# Side-chain preferences of a minibinder against single-stranded DNA-binding protein

The target is single-stranded DNA-binding protein from Alphaproteobacteria.

Target sequence: MLNKAQLIGFTGADSEIRTTLKGKKYAVLRVATSRYTKKDNERQDFTTWHQVEIWSPGTVKWLEGRVLAKGSKVYVEGEIRNERYTDKDGKEHYFTKIVVAGPGHELKSLDRPETNPEAEPEPGEEG

Starting binder sequence: GLQRDLDDAYDFIGILFDEGDEKALAYLRRRNPNAYRLVKRLAAKADDKYELQRLIREWFANQ

Backbone model:
């Protein structure tokens, strides 16, 4: 089985650290990606917002030390998880999240190379 | 009453899934201290938010 989502986008708010009732820490990002169409040389943009959760302990620790500010460019590699709950009226509410939890997943800042948890420069960092 | 407690517990579940544990508990604590105490007891028995949702539903179904 394969469940992989990859995106490059911009954060819409500062990264946030949350703590579960059992004391486990995770981080939340909202990441915007855009596509565009052209009609008669006029561009129309369409933005998709993604909820990203970081459960990888090393990445959470890195984010505790330095918040990814609103407007940061990020690369995200994780898995898609659908969540569901039923409200008091019996209506079901669905959420789609991208989860960065373990091996084969990654969060990387594309703005400032020294904030990358991997510690090595990316091939395109220097121009 | 019991119906208000149920309604507020379902609102708590929605916030739990949307915004996380801390915000959901803060909401319920302010909104309905009786339901908050119940949810805290059930949360001690739950391993995750899905189990907590189930325990809340079962508790009210048995009242």
């Amino acid at each position: 089985m394969l469940n992989k989502a990859q995106l490059i986008g911009f954060t819409g708010a500062d990264s946030e650290i949350r703590t579960t009732l059992k004391g486990k820490k995770y981080a939340v990002l909202r990441v915007a990606t855009s596509r565009y169409t052209k009609k008669d040389n006029e561009r129309q943009d369409f933005t998709t917002w993604h909820q990203v959760e970081i459960w990888s302990p090393g990445t959470v620790k890195w984010l505790e030390g330095r918040v990814l500010a609103k407007g940061s460019k990020v690369y995200v590699e994780g898995e898609i998880r659908n969540e569901r709950y039923t409200d008091k009226d019996g209506k079901e509410h669905y959420f789609t999240k991208i989860v960065v939890a373990g091996p084969g997943h990654e969060l990387k800042s594309l703005d400032r190379p020294e904030t990358n948890p991997e510690a090595e420069p990316e091939p395109g960092e220097e121009g | 009453g019991l119906q208000r407690d149920l309604d507020d517990a379902y609102d708590f579940i929605g916030i739990l899934f949307d915004e996380g544990d801390e915000k959901a508990l803060a909401y319920l604590r302010r909104r309905n201290p009786n339901a908050y105490r119940l949810v805290k007891r059930l949360a001690a028995k739950a391993d995750d938010k899905y189990e907590l949702q189930r325990l809340i539903r079962e508790w009210f179904a048995n009242q």

All structures and binding outcomes described here are computed, and none is measured.

## Helix 1 and the target's strands and Lys88 loop

The first variant changes binder Phe17 to Tyr and Glu19 to Ala, both in helix 1, and the modelled complex seems about as tightly bound as the starting one. Tyr17 keeps the ring's contacts with target Glu83 and Tyr85 and adds Phe95, while Ala19 loses a backbone hydrogen bond to target Arg18. Hydrogen bonds from binder Ala43 to target Lys22 and binder Tyr50 to target Glu83 also disappear. Gains and losses may cancel, and the starting design remains the baseline.

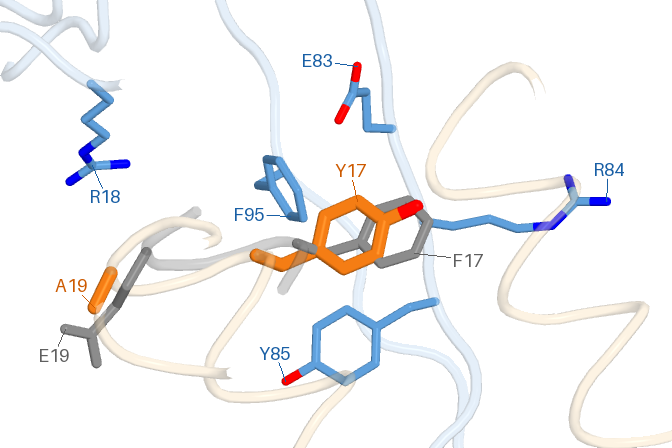
Binder Phe17 to Tyr and Glu19 to Ala, with old side chains in gray, new ones in orange, and target Arg18, Glu83, Tyr85 and Phe95 in blue. Each close-up shows one of several predicted models, with close polar atoms joined by dashes; the description keeps to bonds found in a majority of the models.

With binder Asp11 to Ser, affinity is estimated to be lower than that of the baseline. Asp11, in helix 1, forms a salt bridge with target Lys88 that a neutral serine cannot reproduce. Losing the charge pair is a likely cause, although the variant cannot be placed reliably on the target.

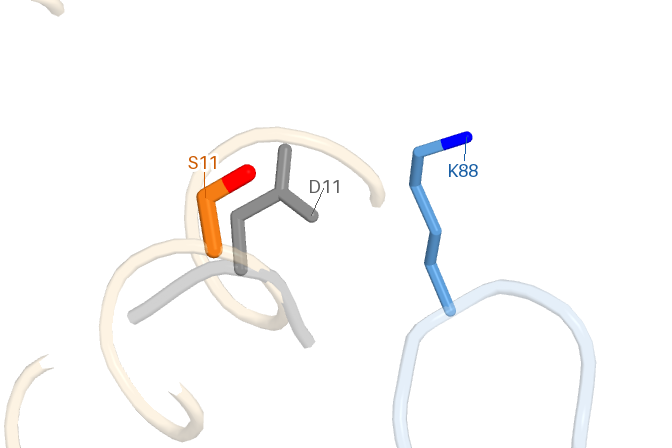
Binder Asp11 to Ser beside target Lys88.

With Phe17 to Gly, the binder is predicted to bind far less avidly. Glycine removes the ring that lies against target Glu83 and Tyr85, and its flexibility generally destabilizes helices. Either effect could contribute, but the binding geometry is too uncertain to separate them.

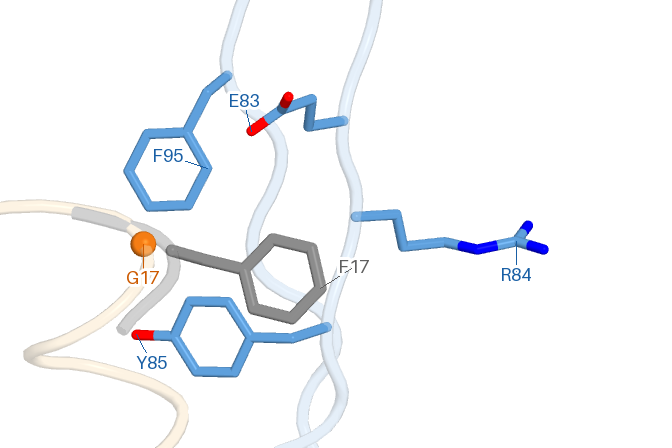
Binder Phe17 to Gly, laid onto the baseline's pose, with target Glu83, Tyr85 and Phe95.

## The faces of helices 1 and 4

With binder Leu52 to Phe, the modelled complex seems more loosely bound. Leu52, in helix 4, has no consistent contact with the target, and the variant has no dependable placement, so contacts do not explain the result. The larger ring might disturb the binder's own packing.

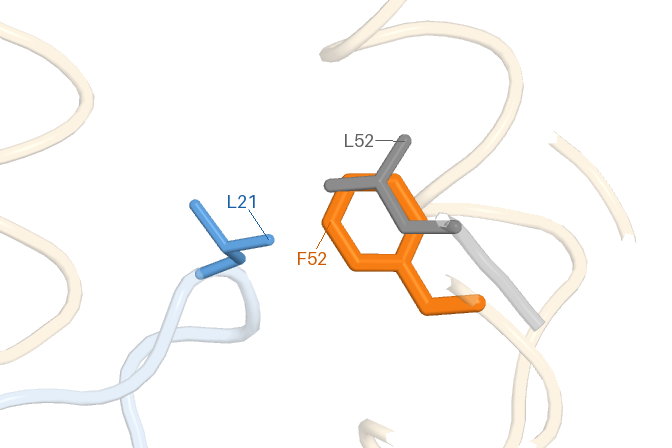
Binder Leu52 to Phe near target Leu21.

Changing binder Tyr10 to Gln gives an estimated affinity below the baseline's. Tyr10 rests against target Asp87 and Lys88 from helix 1. Where glutamine would sit is unresolved, but its flexible amide side chain probably replaces that broad aromatic surface poorly.

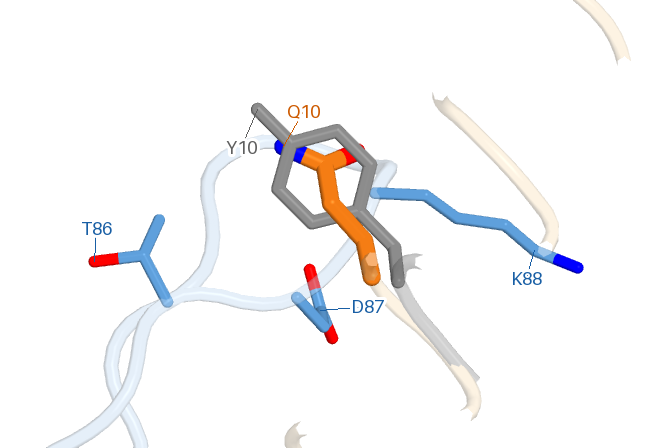
Binder Tyr10 to Gln with target Thr86, Asp87 and Lys88.

With Glu19 to Gly, the binder is expected to bind much as before, and the baseline is retained. The backbone hydrogen bond to target Arg18 gives way to a glancing contact, as it does with alanine. Neither that bond nor the glutamate side chain appears essential.

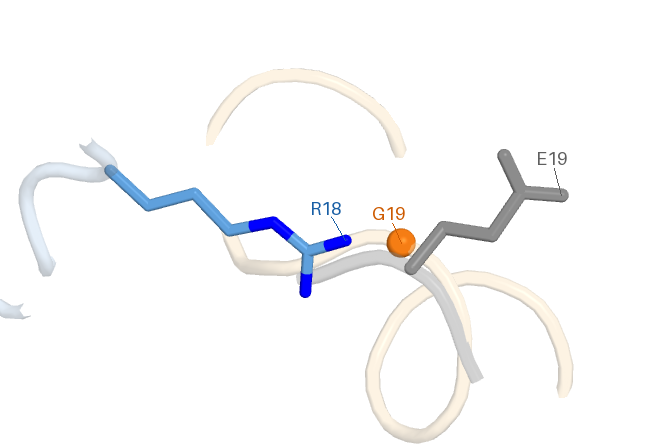
Binder Glu19 to Gly beside target Arg18.

With binder Gln53 to Tyr, the complex is predicted to be more loosely held. Gln53, in helix 4, lies against target Tyr85. A bulky ring may fit badly in this space, though no trustworthy arrangement emerges to confirm it.

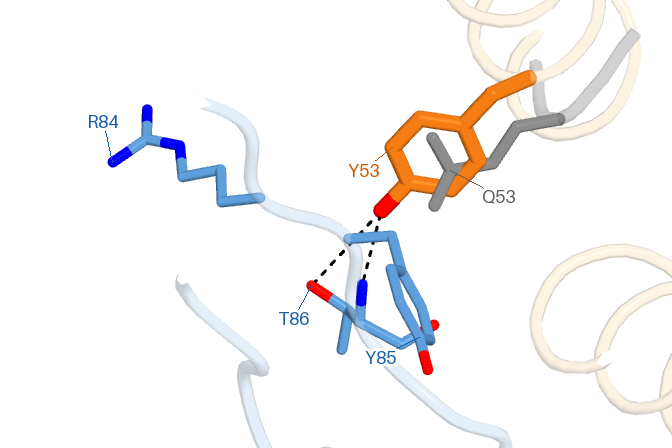
Binder Gln53 to Tyr with target Arg84, Tyr85 and Thr86.

For binder Gly14 to Tyr, the computed affinity is lower than the baseline's. Gly14 only grazes target Tyr85, and the variant's position on the target is uncertain. Having no side chain here may let helix 1 approach closely, in which case tyrosine would crowd the interface.

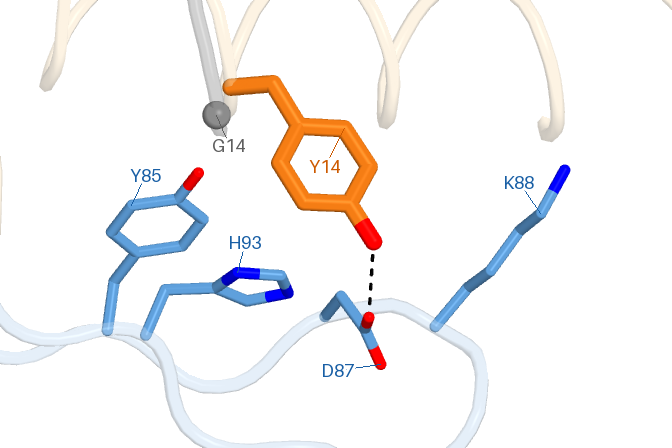
Binder Gly14 to Tyr with target Tyr85, Asp87, Lys88 and His93.

With Gln53 to Ile, the binder is predicted to bind less avidly, so the starting design is still the baseline. Once more, no reliable geometry shows what replaces the contact with target Tyr85. Since both a ring and a branched aliphatic group fare worse, the site may prefer glutamine's slender shape and polar tip.

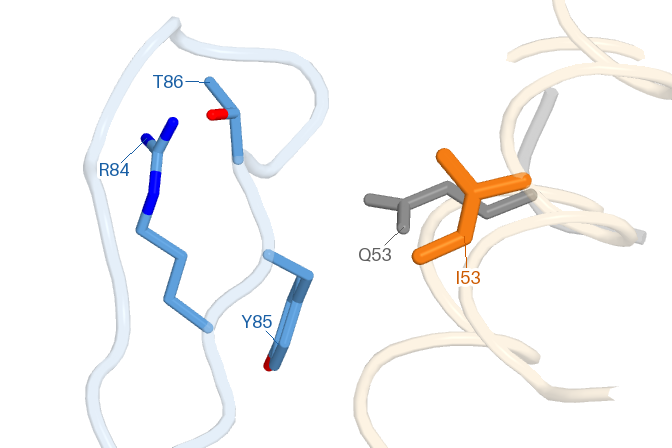
Binder Gln53 to Ile with target Arg84, Tyr85 and Thr86.

## The two ends of helix 1

With binder Leu6 to Arg, the modelled complex seems far more tightly bound. Leu6 makes no lasting contact with the target, whereas Arg6 hydrogen-bonds to the backbone of target Lys88. Arginine has both the reach and the donor groups to engage a backbone carbonyl, and it plausibly fastens the early part of helix 1 to this loop. The variant becomes the baseline.

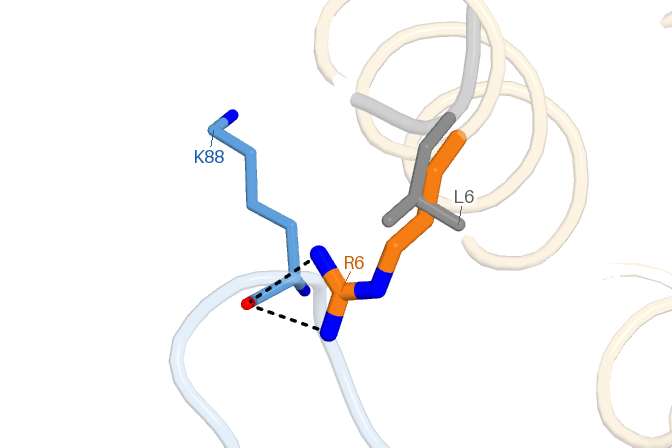
Binder Leu6 to Arg beside target Lys88.

With binder Asp18 to His, affinity is estimated to be higher than that of the new baseline. There, Asp18 only brushes target Arg18, Tyr85 and Phe95. His18 hydrogen-bonds to target Tyr85 and sits against both Tyr85 and Phe95, suggesting that a polar ring suits this aromatic patch better than a short carboxylate. His18 is carried forward with Arg6.

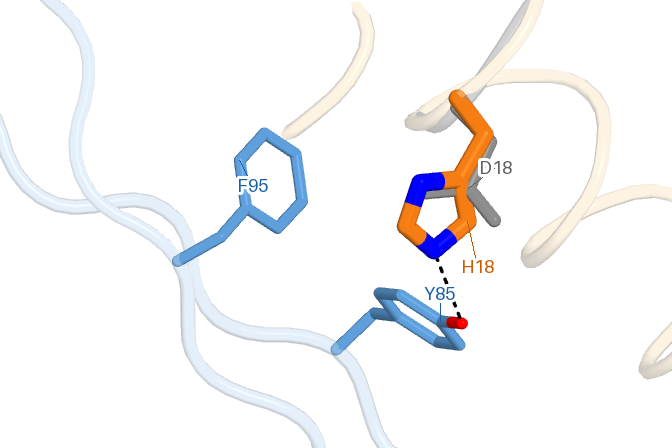
Binder Asp18 to His with target Tyr85 and Phe95.

With Asp7 to Trp, the binder is expected to bind far less avidly. Tryptophan contacts target Lys88 as aspartate does, but neighbouring binder Arg6 loses its hydrogen bond to that residue's backbone. The indole may displace the arginine, and the substitution also removes a negative charge beside the lysine.

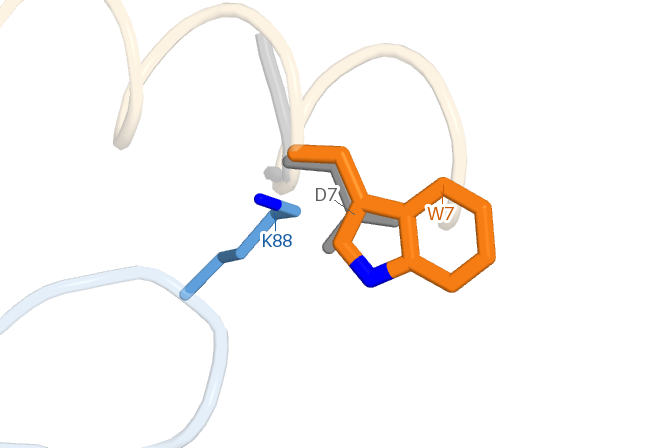
Binder Asp7 to Trp beside target Lys88.

With binder Asp7 to Tyr, the modelled complex seems far more loosely bound than the baseline. Contact with target Lys88 again survives while the binder's Arg6 hydrogen bond is lost, this time along with the backbone bond from binder Ala43 to target Lys22. The shared pattern suggests that merely touching the lysine is insufficient, and that small size, negative charge or both matter here. Asp7 is retained.

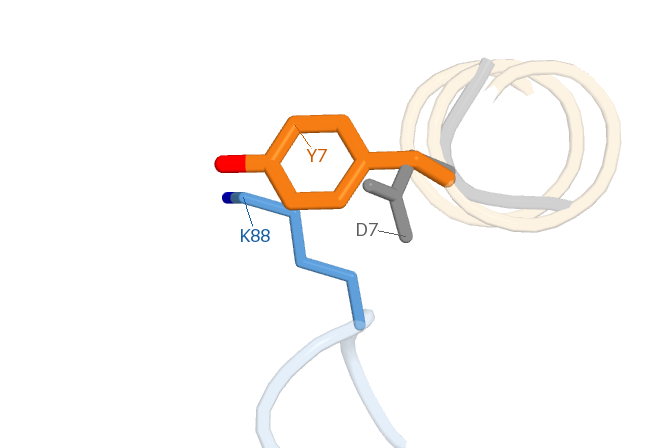
Binder Asp7 to Tyr beside target Lys88.

The variant combining binder Phe17 to Met and Glu19 to Trp has a lower estimated affinity than the baseline. Phe17 at this stage contacts target Glu83, Tyr85 and Phe95, and methionine keeps only the aromatic partners. Trp19 preserves the backbone bond to target Arg18, but binder Gln53 loses a hydrogen bond to the backbone of target Thr86. A preference for a ring at position 17 would fit the tyrosine and glycine variants too, although the effect of Trp19 cannot be separated.

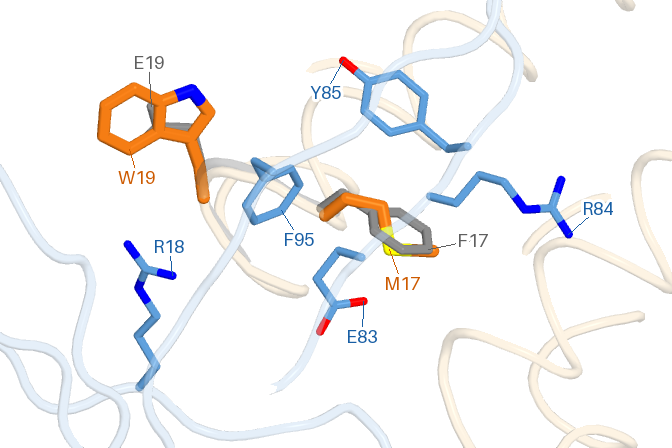
Binder Phe17 to Met and Glu19 to Trp with target Arg18, Glu83, Tyr85 and Phe95.

## The target's Glu83 strand and Leu21 loop

With Lys49 to Asp, the binder is predicted to bind less avidly. Lys49, in helix 4, forms a salt bridge with target Glu83 despite lying near the like charge of target Lys97. Asp49 makes no persistent contact, and the backbone bond from binder Ala43 to target Lys22 is lost. Attraction to the glutamate appears to outweigh repulsion from the lysine, and the baseline keeps Lys49.

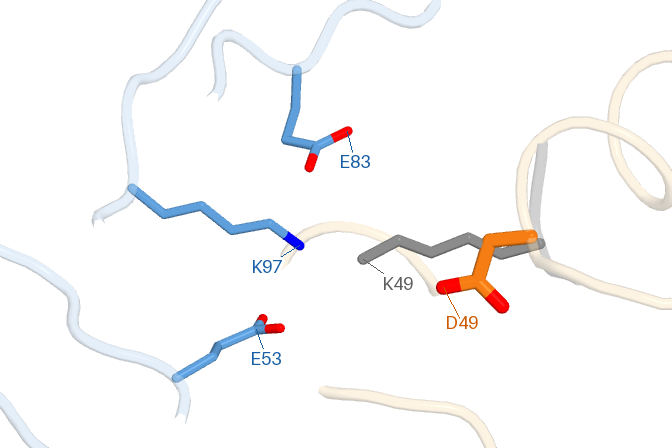
Binder Lys49 to Asp with target Glu53, Glu83 and Lys97.

With binder Asp21 to Tyr and Tyr50 to Phe, the modelled complex seems more tightly bound. Tyr21, in helix 2, still lies against target Thr20 and Leu21 but lacks aspartate's hydrogen bond to the Leu21 backbone. Phe50, in helix 4, likewise keeps its contact with target Glu83 while giving up a hydrogen bond. The contact of binder Leu25 with target Leu21 and the bond from binder Ala43 to target Lys22 also disappear. These losses do not explain the gain, which might reflect better burial of nonpolar surface. Neither substitution can be credited alone, and both are carried forward.

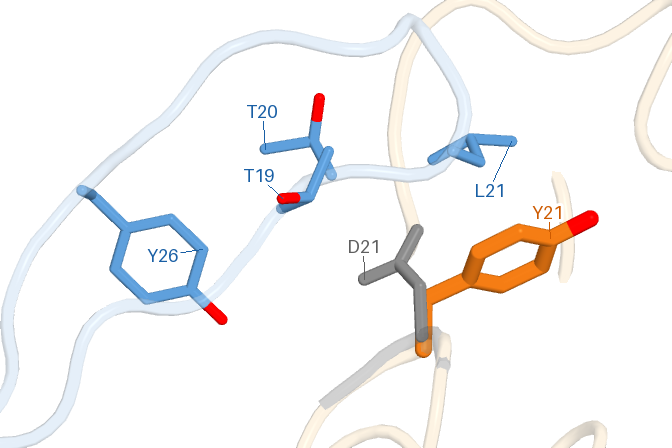
Binder Asp21 to Tyr with target Thr19, Thr20, Leu21 and Tyr26.

## The interface as a whole

The best design overall carries Leu6 to Arg, Asp18 to His, Asp21 to Tyr and Tyr50 to Phe. Its interface is modelled with confidence, and it is predicted to bind far better than the starting design.

Final binder sequence: GLQRDRDDAYDFIGILFHEGYEKALAYLRRRNPNAYRLVKRLAAKADDKFELQRLIREWFANQ

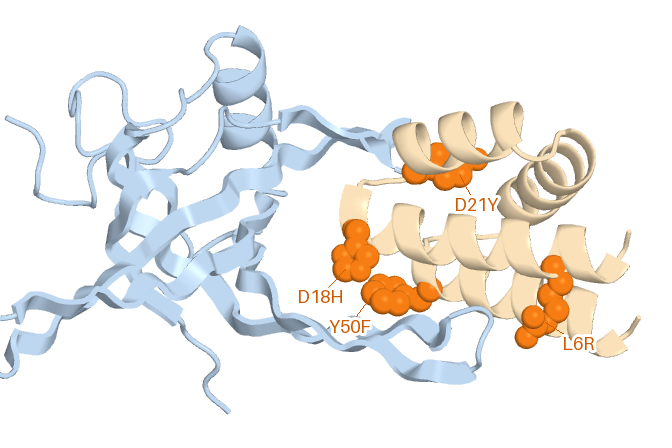
The whole final complex, with the target in pale blue, the binder in pale orange, and side chains that differ from the start as orange spheres.

The predictions favor a binder whose first helix engages target Lys88 in several ways: a long hydrogen-bond donor at position 6, a small acidic residue at 7, an aromatic ring at 10 and a salt-bridging carboxylate at 11. Against target Tyr85 and Phe95, they favor an aromatic residue at binder position 17 and a hydrogen-bonding ring at 18. Binder position 19, which interacts through its backbone, tolerates small residues.

On helix 4, the preferred residues are a positive side chain at 49, facing target Glu83, and glutamine at 53, beside target Tyr85 and Thr86. Binder Tyr21 and Phe50 are favored as a pair. The predictions argue against bulky rings at binder positions 7, 14, 52 and 53, isoleucine at 53, removing the rings at 10 or 17, and giving up the salt bridges at 11 or 49.